Side-chain swaps in a minibinder for an IS4 family transposase

The starting design is a helical minibinder of 76 residues, modelled against an IS4 family transposase from Actinomycetes, possibly just one domain of it.

Target: MITYSATLDVPAETATLLTELLIAERLRRGTGVGARAASAREQAVLVLRWFREDADMTVLAADTKISIATGYRYLHEGIDALAAHAPDLHQVLEAGKAAGWTHVVLDGTLIRTDRCRVKNPDTGHDLWFSGKHHTHGGNVQIVSDPDGHPVAVSDVEPGSTHDLAAARATGFLGALQAAAALLGLPALADKGYNGAGAGVLTPTKGHGLHPDNLARNQLIGCLRAEGERGIALLKTRWKALNRIRLCPQRIGAVTKAALVLTRAERPIR

Starting design: MTEEQKELRKKVLQTGAVFFLEYSKKVDNPELSRLLREVARKARKYRKNIDDMTEDEYLDILDEIDVVLDLIARFR

The two are predicted to dock like this:
């Protein structure tokens, strides 16, 4: 019985990709994992609606004719399957060099979450609270291609973690430094990444700068302007990223999953 | 078909073929066992001849794998 079915605003190819990934996972687990209350296709639709519509799990589970608990299990499976399909940053940088990229852009963003009372043991303040953004969330580092399309997303760091520290802790900084040294592919970042070292180019801070430094700062700003769009694409396309209502540690996987969905919709040209 | 898509499709077909063939040896129901072997054989054939597989053929075998996985889960 099909009643009205809201058009899922996700291309059929993207739904097929997630179905493929879920089938692969089900085959890997075999029949030893608990009873399956829905097909991989039905599970894929549930997951995509959660990402696209920010729909309440109560509604999604009812529409799929499964329990709310099963709905959350299926959601987390889908998130993990998509996130595992995300390309490795080293592979992305090598492919980018082969594609003729002149640079990549490194930037951080806060993915909002519900208030989490977990404390930073060193400061006593909420670990997931960002003073910079005045809200709770997770810091994810994003690498974009020269046209501004996101191509890699880091693991999450707590919202209290500064961008440079997050890039270092997630291994993104090291990978970008290596790509600059081994591939000649530099990264550009804003002044909040000063101290990032060789291969991650940031504006020179200060007053009364030499004209060469002013010209360099302007060029970095000009080239970085192309990259700003990628984060906006992720956050506006996938309503689930507006506020994550899962454990904050899941933010990295959710954001990586959103990247995979975005790339499936808009293959790199 | 992109190389990334092709590699994922190879993985799905290969894993499915192996899984269904091995599971067919464990079931008592002869009709289910035959179905499992038939789907396994079809998946292997498409995996071997992946460059000749049409999009519609792939979508059909993908749906068949999903249906058979659902059947297996119900007979536990």
């Amino acid at each position: 019985m099909i009643t009205y079915s809201a058009t899922l605003d996700v291309p059929a190819e993207t739904a097929t990709l997630l179905t493929e990934l879920l089938i692969a996972e089900r085959l890997r687990r075999g029949t030893g994992v608990g009873a399956r209350a829905a097909s991989a296709r039905e599970q894929a639709v549930l997951v995509l609606r959660w990402f696209r519509e920010d729909a309440d799990m109560t509604v999604l589970a009812a529409d799929t004719k499964i329990s709310i608990a099963t709905g959350y299990r299926y959601l987390h499976e889908g998130i993990d399957a998509l996130a595992a399909h995300a390309p490795d940053l080293h592979q992305v940088l090598e492919a980018g060099k082969a594609a003729g990229w002149t640079h990549v852009v490194l930037d951080g963003t806060l993915i909002r979450t519900d208030r989490c009372r977990v404390k930073n043991p060193d400061t006593g303040h909420d670990l997931w609270f960002s003073g910079k953004h005045h809200t709770h969330g997770g810091n994810v580092q994003i690498v974009s291609d020269p046209d501004g399309h996101p191509v890699a997303v880091s693991d999450v760091e707590p919202g209290s973690t500064h961008d440079l520290a997050a890039a270092r802790a997630t291994g993104f900084l090291g990978a970008l430094q290596a790509a600059a040294a081994l591939l000649g592919l530099p990264a550009l970042a804003d002044k909040g990444y000063n101290g990032a070292g060789a291969g991650v180019l940031t504006p020179t801070k200060g007053h009364g700068l030499h004209p060469d430094n002013l010209a360099r700062n302007q060029l970095i700003g000009c080239l970085r302007a192309e990259g700003e769009r990628g984060i906006a694409l992720l956050k506006t396309r996938w309503k689930a990223l507006n506020r994550i209502r899962l454990c904050p540690q899941r933010i990295g996987a959710v954001t990586k999953a959103a990247l995979v969905l975005t790339r499936a919709e808009r293959p790199i040209r | 078909m992109t190389e990334e898509q092709k590699e994922l499709r190879k993985k799905v077909l290969q894993t499915g073929a192996v899984f269904f063939l091995e599971y067919s040896k464990k079931v008592d129901n002869p009709e289910l066992s035959r179905l499992l072997r038939e789907v396994a054989r079809k998946a292997r054939k498409y995996r071997k001849n992946i460059d000749d597989m049409t999009e519609d053929e792939y979508l059909d075998i993908l749906d068949e794998i999903d249906v058979v996985l659902d059947l297996i889960a119900r007979f536990r």

Binder helices 1 and 3 lie against the target. Binder L8, V12, Y58 and L62 pack around target E20, which forms a salt bridge with binder R9. Binder T15, F19, F20 and L69 cover target L27, and binder D66 hydrogen-bonds to the backbone of target A40 and R41.

Every structure and binding effect here, however believable, is computed rather than measured. Each variant applies swaps to the binder's parent sequence, meaning the best design so far.

1. Binder Y58 packs against and hydrogen-bonds to target E20, while binder R76 bonds to the backbone of target T31. What does Y58→R/R76→Q do? Prediction: The variant is superior by the score and becomes the parent sequence. R58 forms a salt bridge with E20 and touches target T16, and Q76 packs against and bonds to T31. Pairing opposite charges plausibly helps, though neither swap is tested alone.

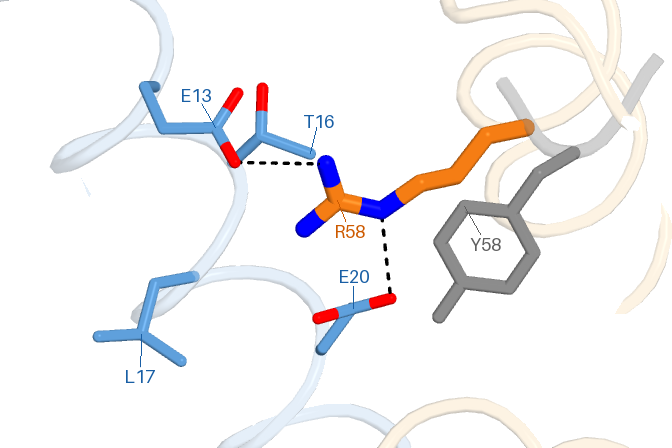
Y58→R near target E13, T16, L17 and E20, with the old side chain gray, the new one orange and target residues blue. Here and below, any dashes link polar atoms that lie close in one sampled model; the discussion ignores those that don't recur across predictions.

2. Binder Y23 rests on target T31, and binder E55 grazes target E13 and T16. How does Y23→E/E55→V compare? Prediction: It is superior by the score, and both swaps stay. Neither new residue holds a steady target contact, so direct contacts explain little. Removing a negative charge near E13 may relieve repulsion.

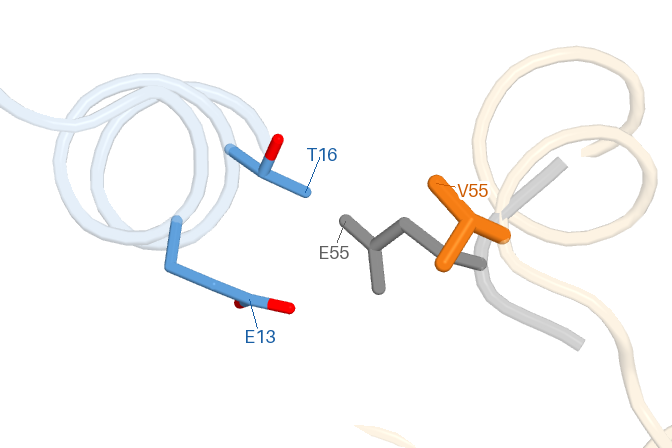
E55→V near target E13 and T16.

3. Binder R9 pairs with target E20, binder L59 packs against target T16 and R41, and binder D63 pairs with R41. What follows from R9→Y/L59→F/D63→E? Prediction: The result is far inferior by the score and is dropped. Y9 packs against E20 and F59 adds target A15 and T19, but both salt bridges vanish. E63 keeps its charge yet has no steady partner, suggesting that side-chain length matters there, although any of the swaps could contribute.

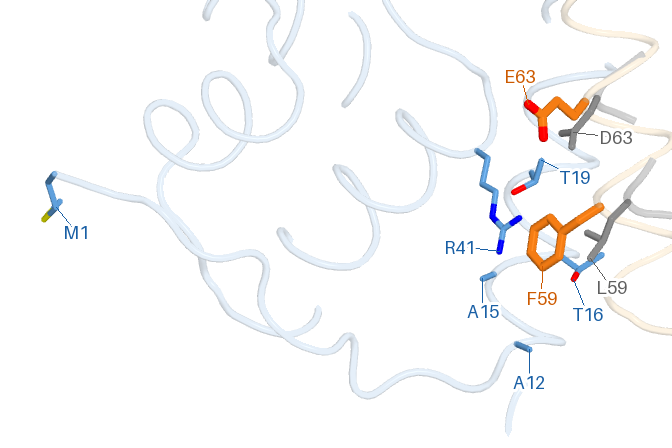
L59→F/D63→E with target A15, T16, T19 and R41.

4. Binder L8 packs against target L21, binder F20 brushes target L27, and binder Q76 bonds to target T31. What about L8→K/F20→D/Q76→H? Prediction: By the score this is far inferior, and the parent sequence stands. The binder can no longer be placed reliably. Putting charges where hydrophobic side chains sat may disrupt the interface or the binder's own fold.

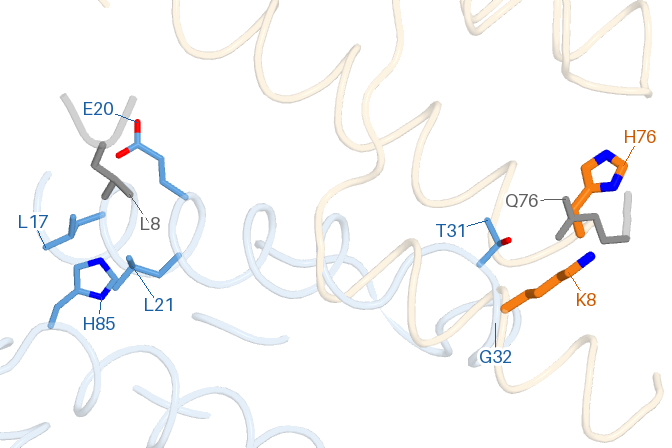
L8→K/Q76→H laid onto the parent's pose, near target E20, L21, T31 and H85.

5. Binder R9 still pairs with target E20, and binder L59 touches target T16 and R41. How does R9→F/L59→M fare? Prediction: This pair is superior by the score and is carried forward. F9 packs against E20, with a backbone hydrogen bond to it, while M59 spans target A15, T16, T19 and R41. Flexible methionine may suit that patch. The R9 salt bridge appears dispensable, which casts more suspicion on E63 or F59 in variant 3.

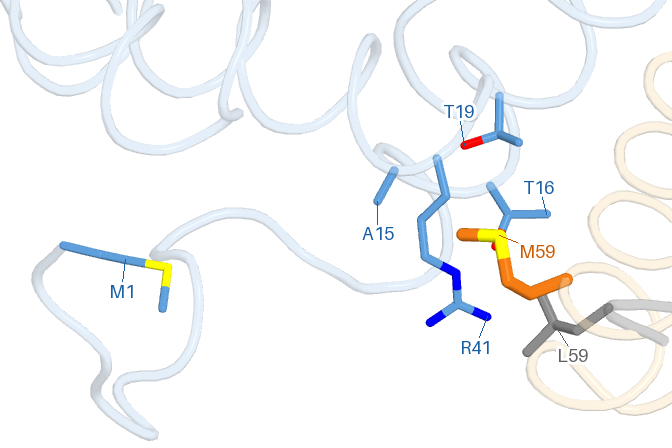
L59→M among target A15, T16, T19 and R41.

6. Binder L8 now lies against target E20, and binder D63 pairs with target R41. What happens with L8→G/D63→L? Prediction: Far inferior by the score, this variant is set aside. The binder adopts a different pose, with G8 grazing target Q218 and L63 grazing target P186 and L201. Losing both a packing side chain and a salt bridge probably undermines the original placement, and glycine may also loosen the helix.

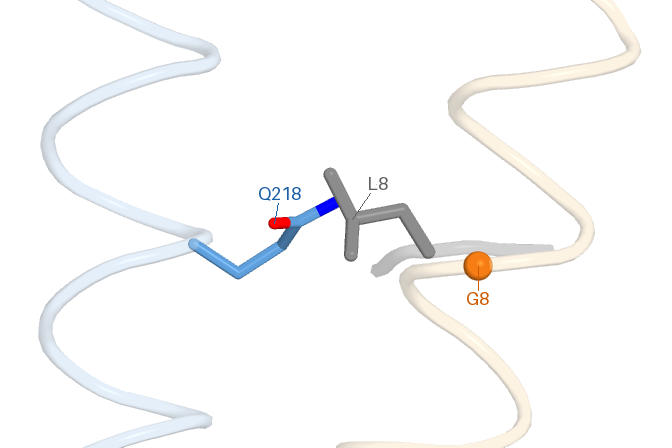
L8→G near target Q218, with the parent laid onto the variant's pose.

7. Binder T15 touches target L27. Binder D66 packs against target I23, R36, S39 and A40, forms salt bridges with target R26 and R36, and bonds to the A40 backbone. What does T15→W/D66→W give? Prediction: It is far inferior by the score and is not kept. No dependable pose emerges. Tryptophan cannot replace aspartate's charge, and two large rings may crowd the interface.

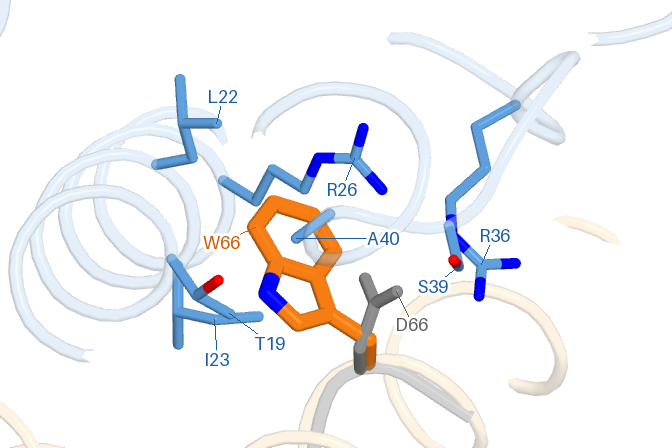
D66→W laid onto the parent's pose, among target I23, R26, R36, S39 and A40.

8. Binder M59 covers target A15, T16, T19 and R41, while binder D66 sits between target R26 and R36. How does M59→Q/D66→Y compare? Prediction: The score puts it far inferior to the parent sequence, which stays. The binder's position becomes uncertain. Tyrosine removes the charge that suits those arginines, and polar glutamine may pack less well than methionine.

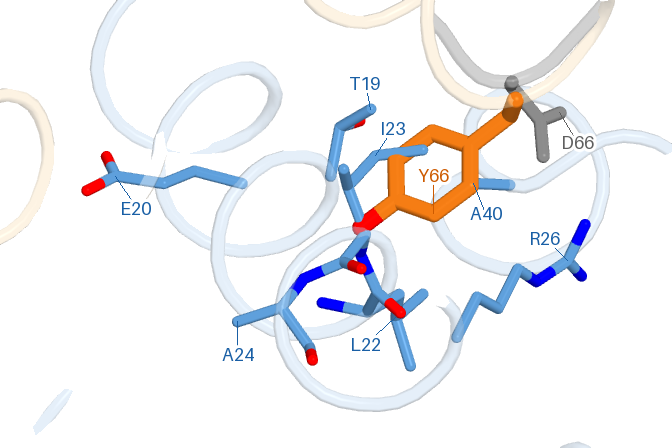
D66→Y laid onto the parent's pose, near target T19, I23, R26 and A40.

9. Binder Q5 lightly touches target E20 and A264, and binder F75 has no lasting target contact. What is the effect of Q5→A/F75→S? Prediction: The two designs are about level by the score, so the parent sequence remains. A5 grazes E20, S75 makes no steady contact, and binder D70 loses a backbone bond to target R36. Both swapped positions seem peripheral.

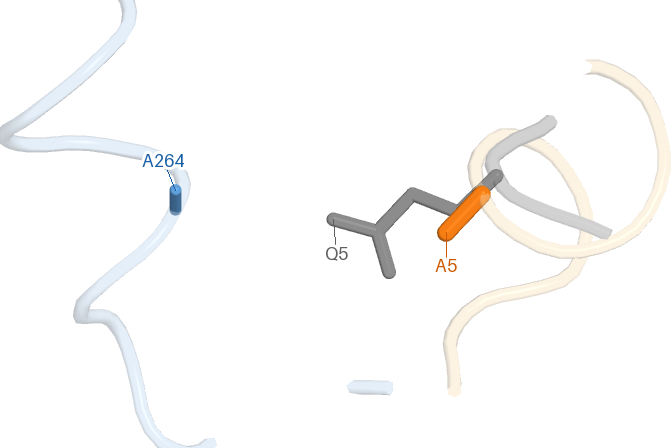
Q5→A near target A264.

10. Binder R58 now pairs with target E13, and binder D66 with target R26 and R36. What comes of R58→Y/D66→N? Prediction: The variant is far inferior by the score and is discarded. It yields no trustworthy pose. Asparagine is close to aspartate in size, and the starting design had Y58, so the lost charge at 66 is a likely cause. Still, the E13 pairing is removed too.

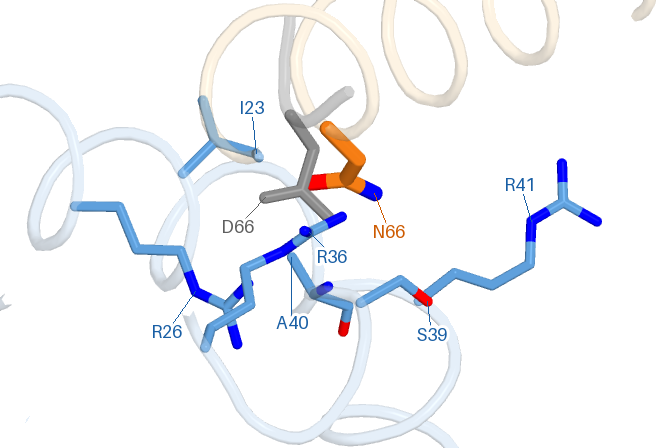
D66→N laid onto the parent's pose, among target I23, R26, R36 and A40.

11. Binder L8 packs against target E20. Binder D70 meets target R36 through packing, a salt bridge and a backbone hydrogen bond. How does L8→F/D70→Q fare? Prediction: By the score it is essentially unchanged, and neither swap is adopted. F8 also reaches target L21, A24 and H85, while Q70 keeps all but the salt bridge. The effects may cancel, or both may be small.

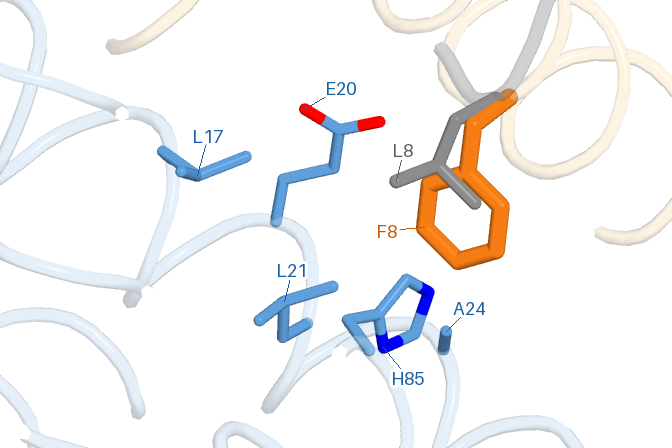
L8→F beside target E20, L21, A24 and H85.

12. Binder L8 touches target E20, binder I65 skims target I23 and L27, and binder R74 rests on target A35. What does L8→Y/I65→L/R74→M do? Prediction: This one is inferior by the score, leaving the parent sequence in place. Y8 contacts target E20, L21 and H85, L65 packs against I23, and M74 retains A35. Binder Q76 loses its packing on target T31, but the contacts offer no clear explanation.

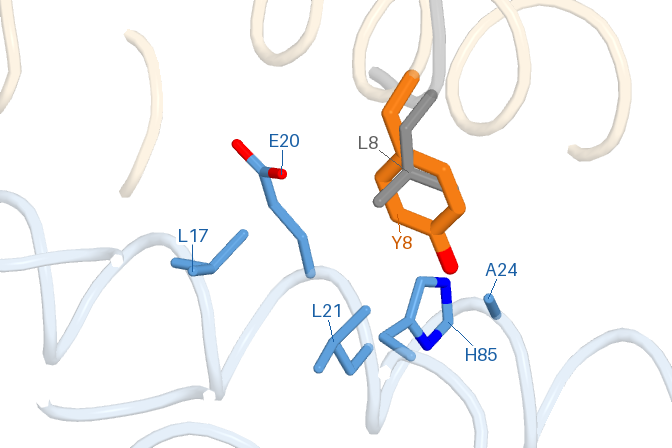
L8→Y beside target E20, L21, A24 and H85.

13. Binder V18 and L36 make no steady target contact, while binder D70 pairs with target R36. What follows from V18→T/L36→A/D70→Q? Prediction: The combination is superior by the score and becomes the parent sequence. T18 and A36 remain off the interface, and Q70 keeps the packing and backbone bond to R36. Binder F19 and A73 gain target T31, and A73 also gains target A35, while a few other contacts lapse. A subtle shift in helix packing is possible, but no single swap can be credited.

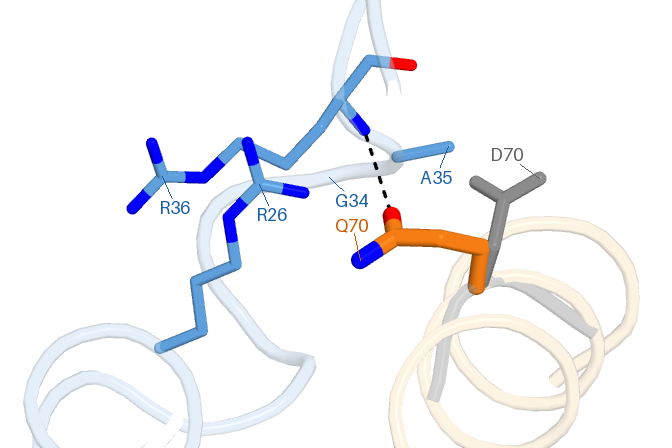
D70→Q near target R26, G34, A35 and R36.

14. Binder G16 lies just within reach of target L27, and binder I72 packs against target T31. How does G16→M/I72→N compare? Prediction: It proves far inferior by the score and is not retained. The binder has no well-defined placement. Methionine may not fit where glycine sat, and asparagine gives up a hydrophobic contact.

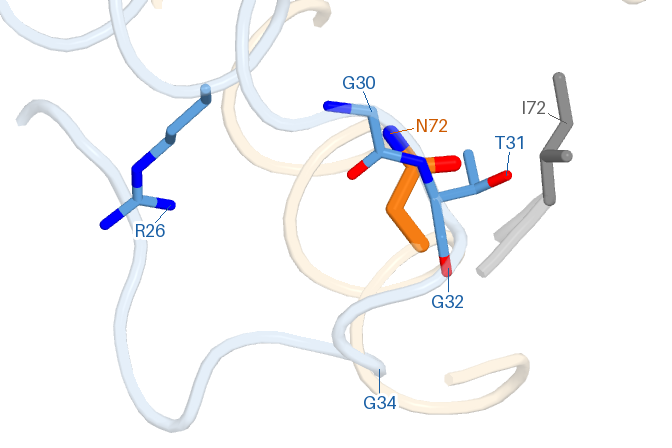
I72→N laid onto the parent's pose, near target R26, G30, T31 and G34.

The best design overall is variant 13, far superior to the start by the score and with a confidently predicted interface. It carries R9→F/V18→T/Y23→E/L36→A/E55→V/Y58→R/L59→M/D70→Q/R76→Q.

Final design: MTEEQKELFKKVLQTGATFFLEESKKVDNPELSRLAREVARKARKYRKNIDDMTVDERMDILDEIDVVLQLIARFQ

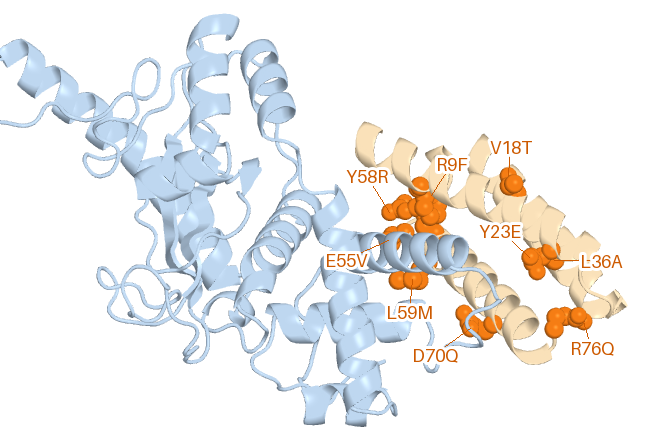
The whole final complex, with the target pale blue, the binder pale orange and side chains that differ from the start as orange spheres.

For this target, the predictions favor hydrophobic packing flanked by well-placed charges. Binder L8, F9, V12 and L62 surround target E20, and M59 covers target A15, T16, T19 and R41. Binder T15 and F19 meet target L27, while F19, I72 and A73 meet target T31. Among the charges, binder D66 pairs with target R26 and bonds to the A40 backbone, D63 pairs with target R41, and R58 with target E13. At binder position 70, neutral glutamine suffices for the backbone bond to target R36.

The predictions argue against replacing either aspartate at binder positions 63 and 66, putting lysine or glycine at 8, adding bulk at 15 or 16, and making 20 or 72 polar. These cautions are inferences, since every swap came with others.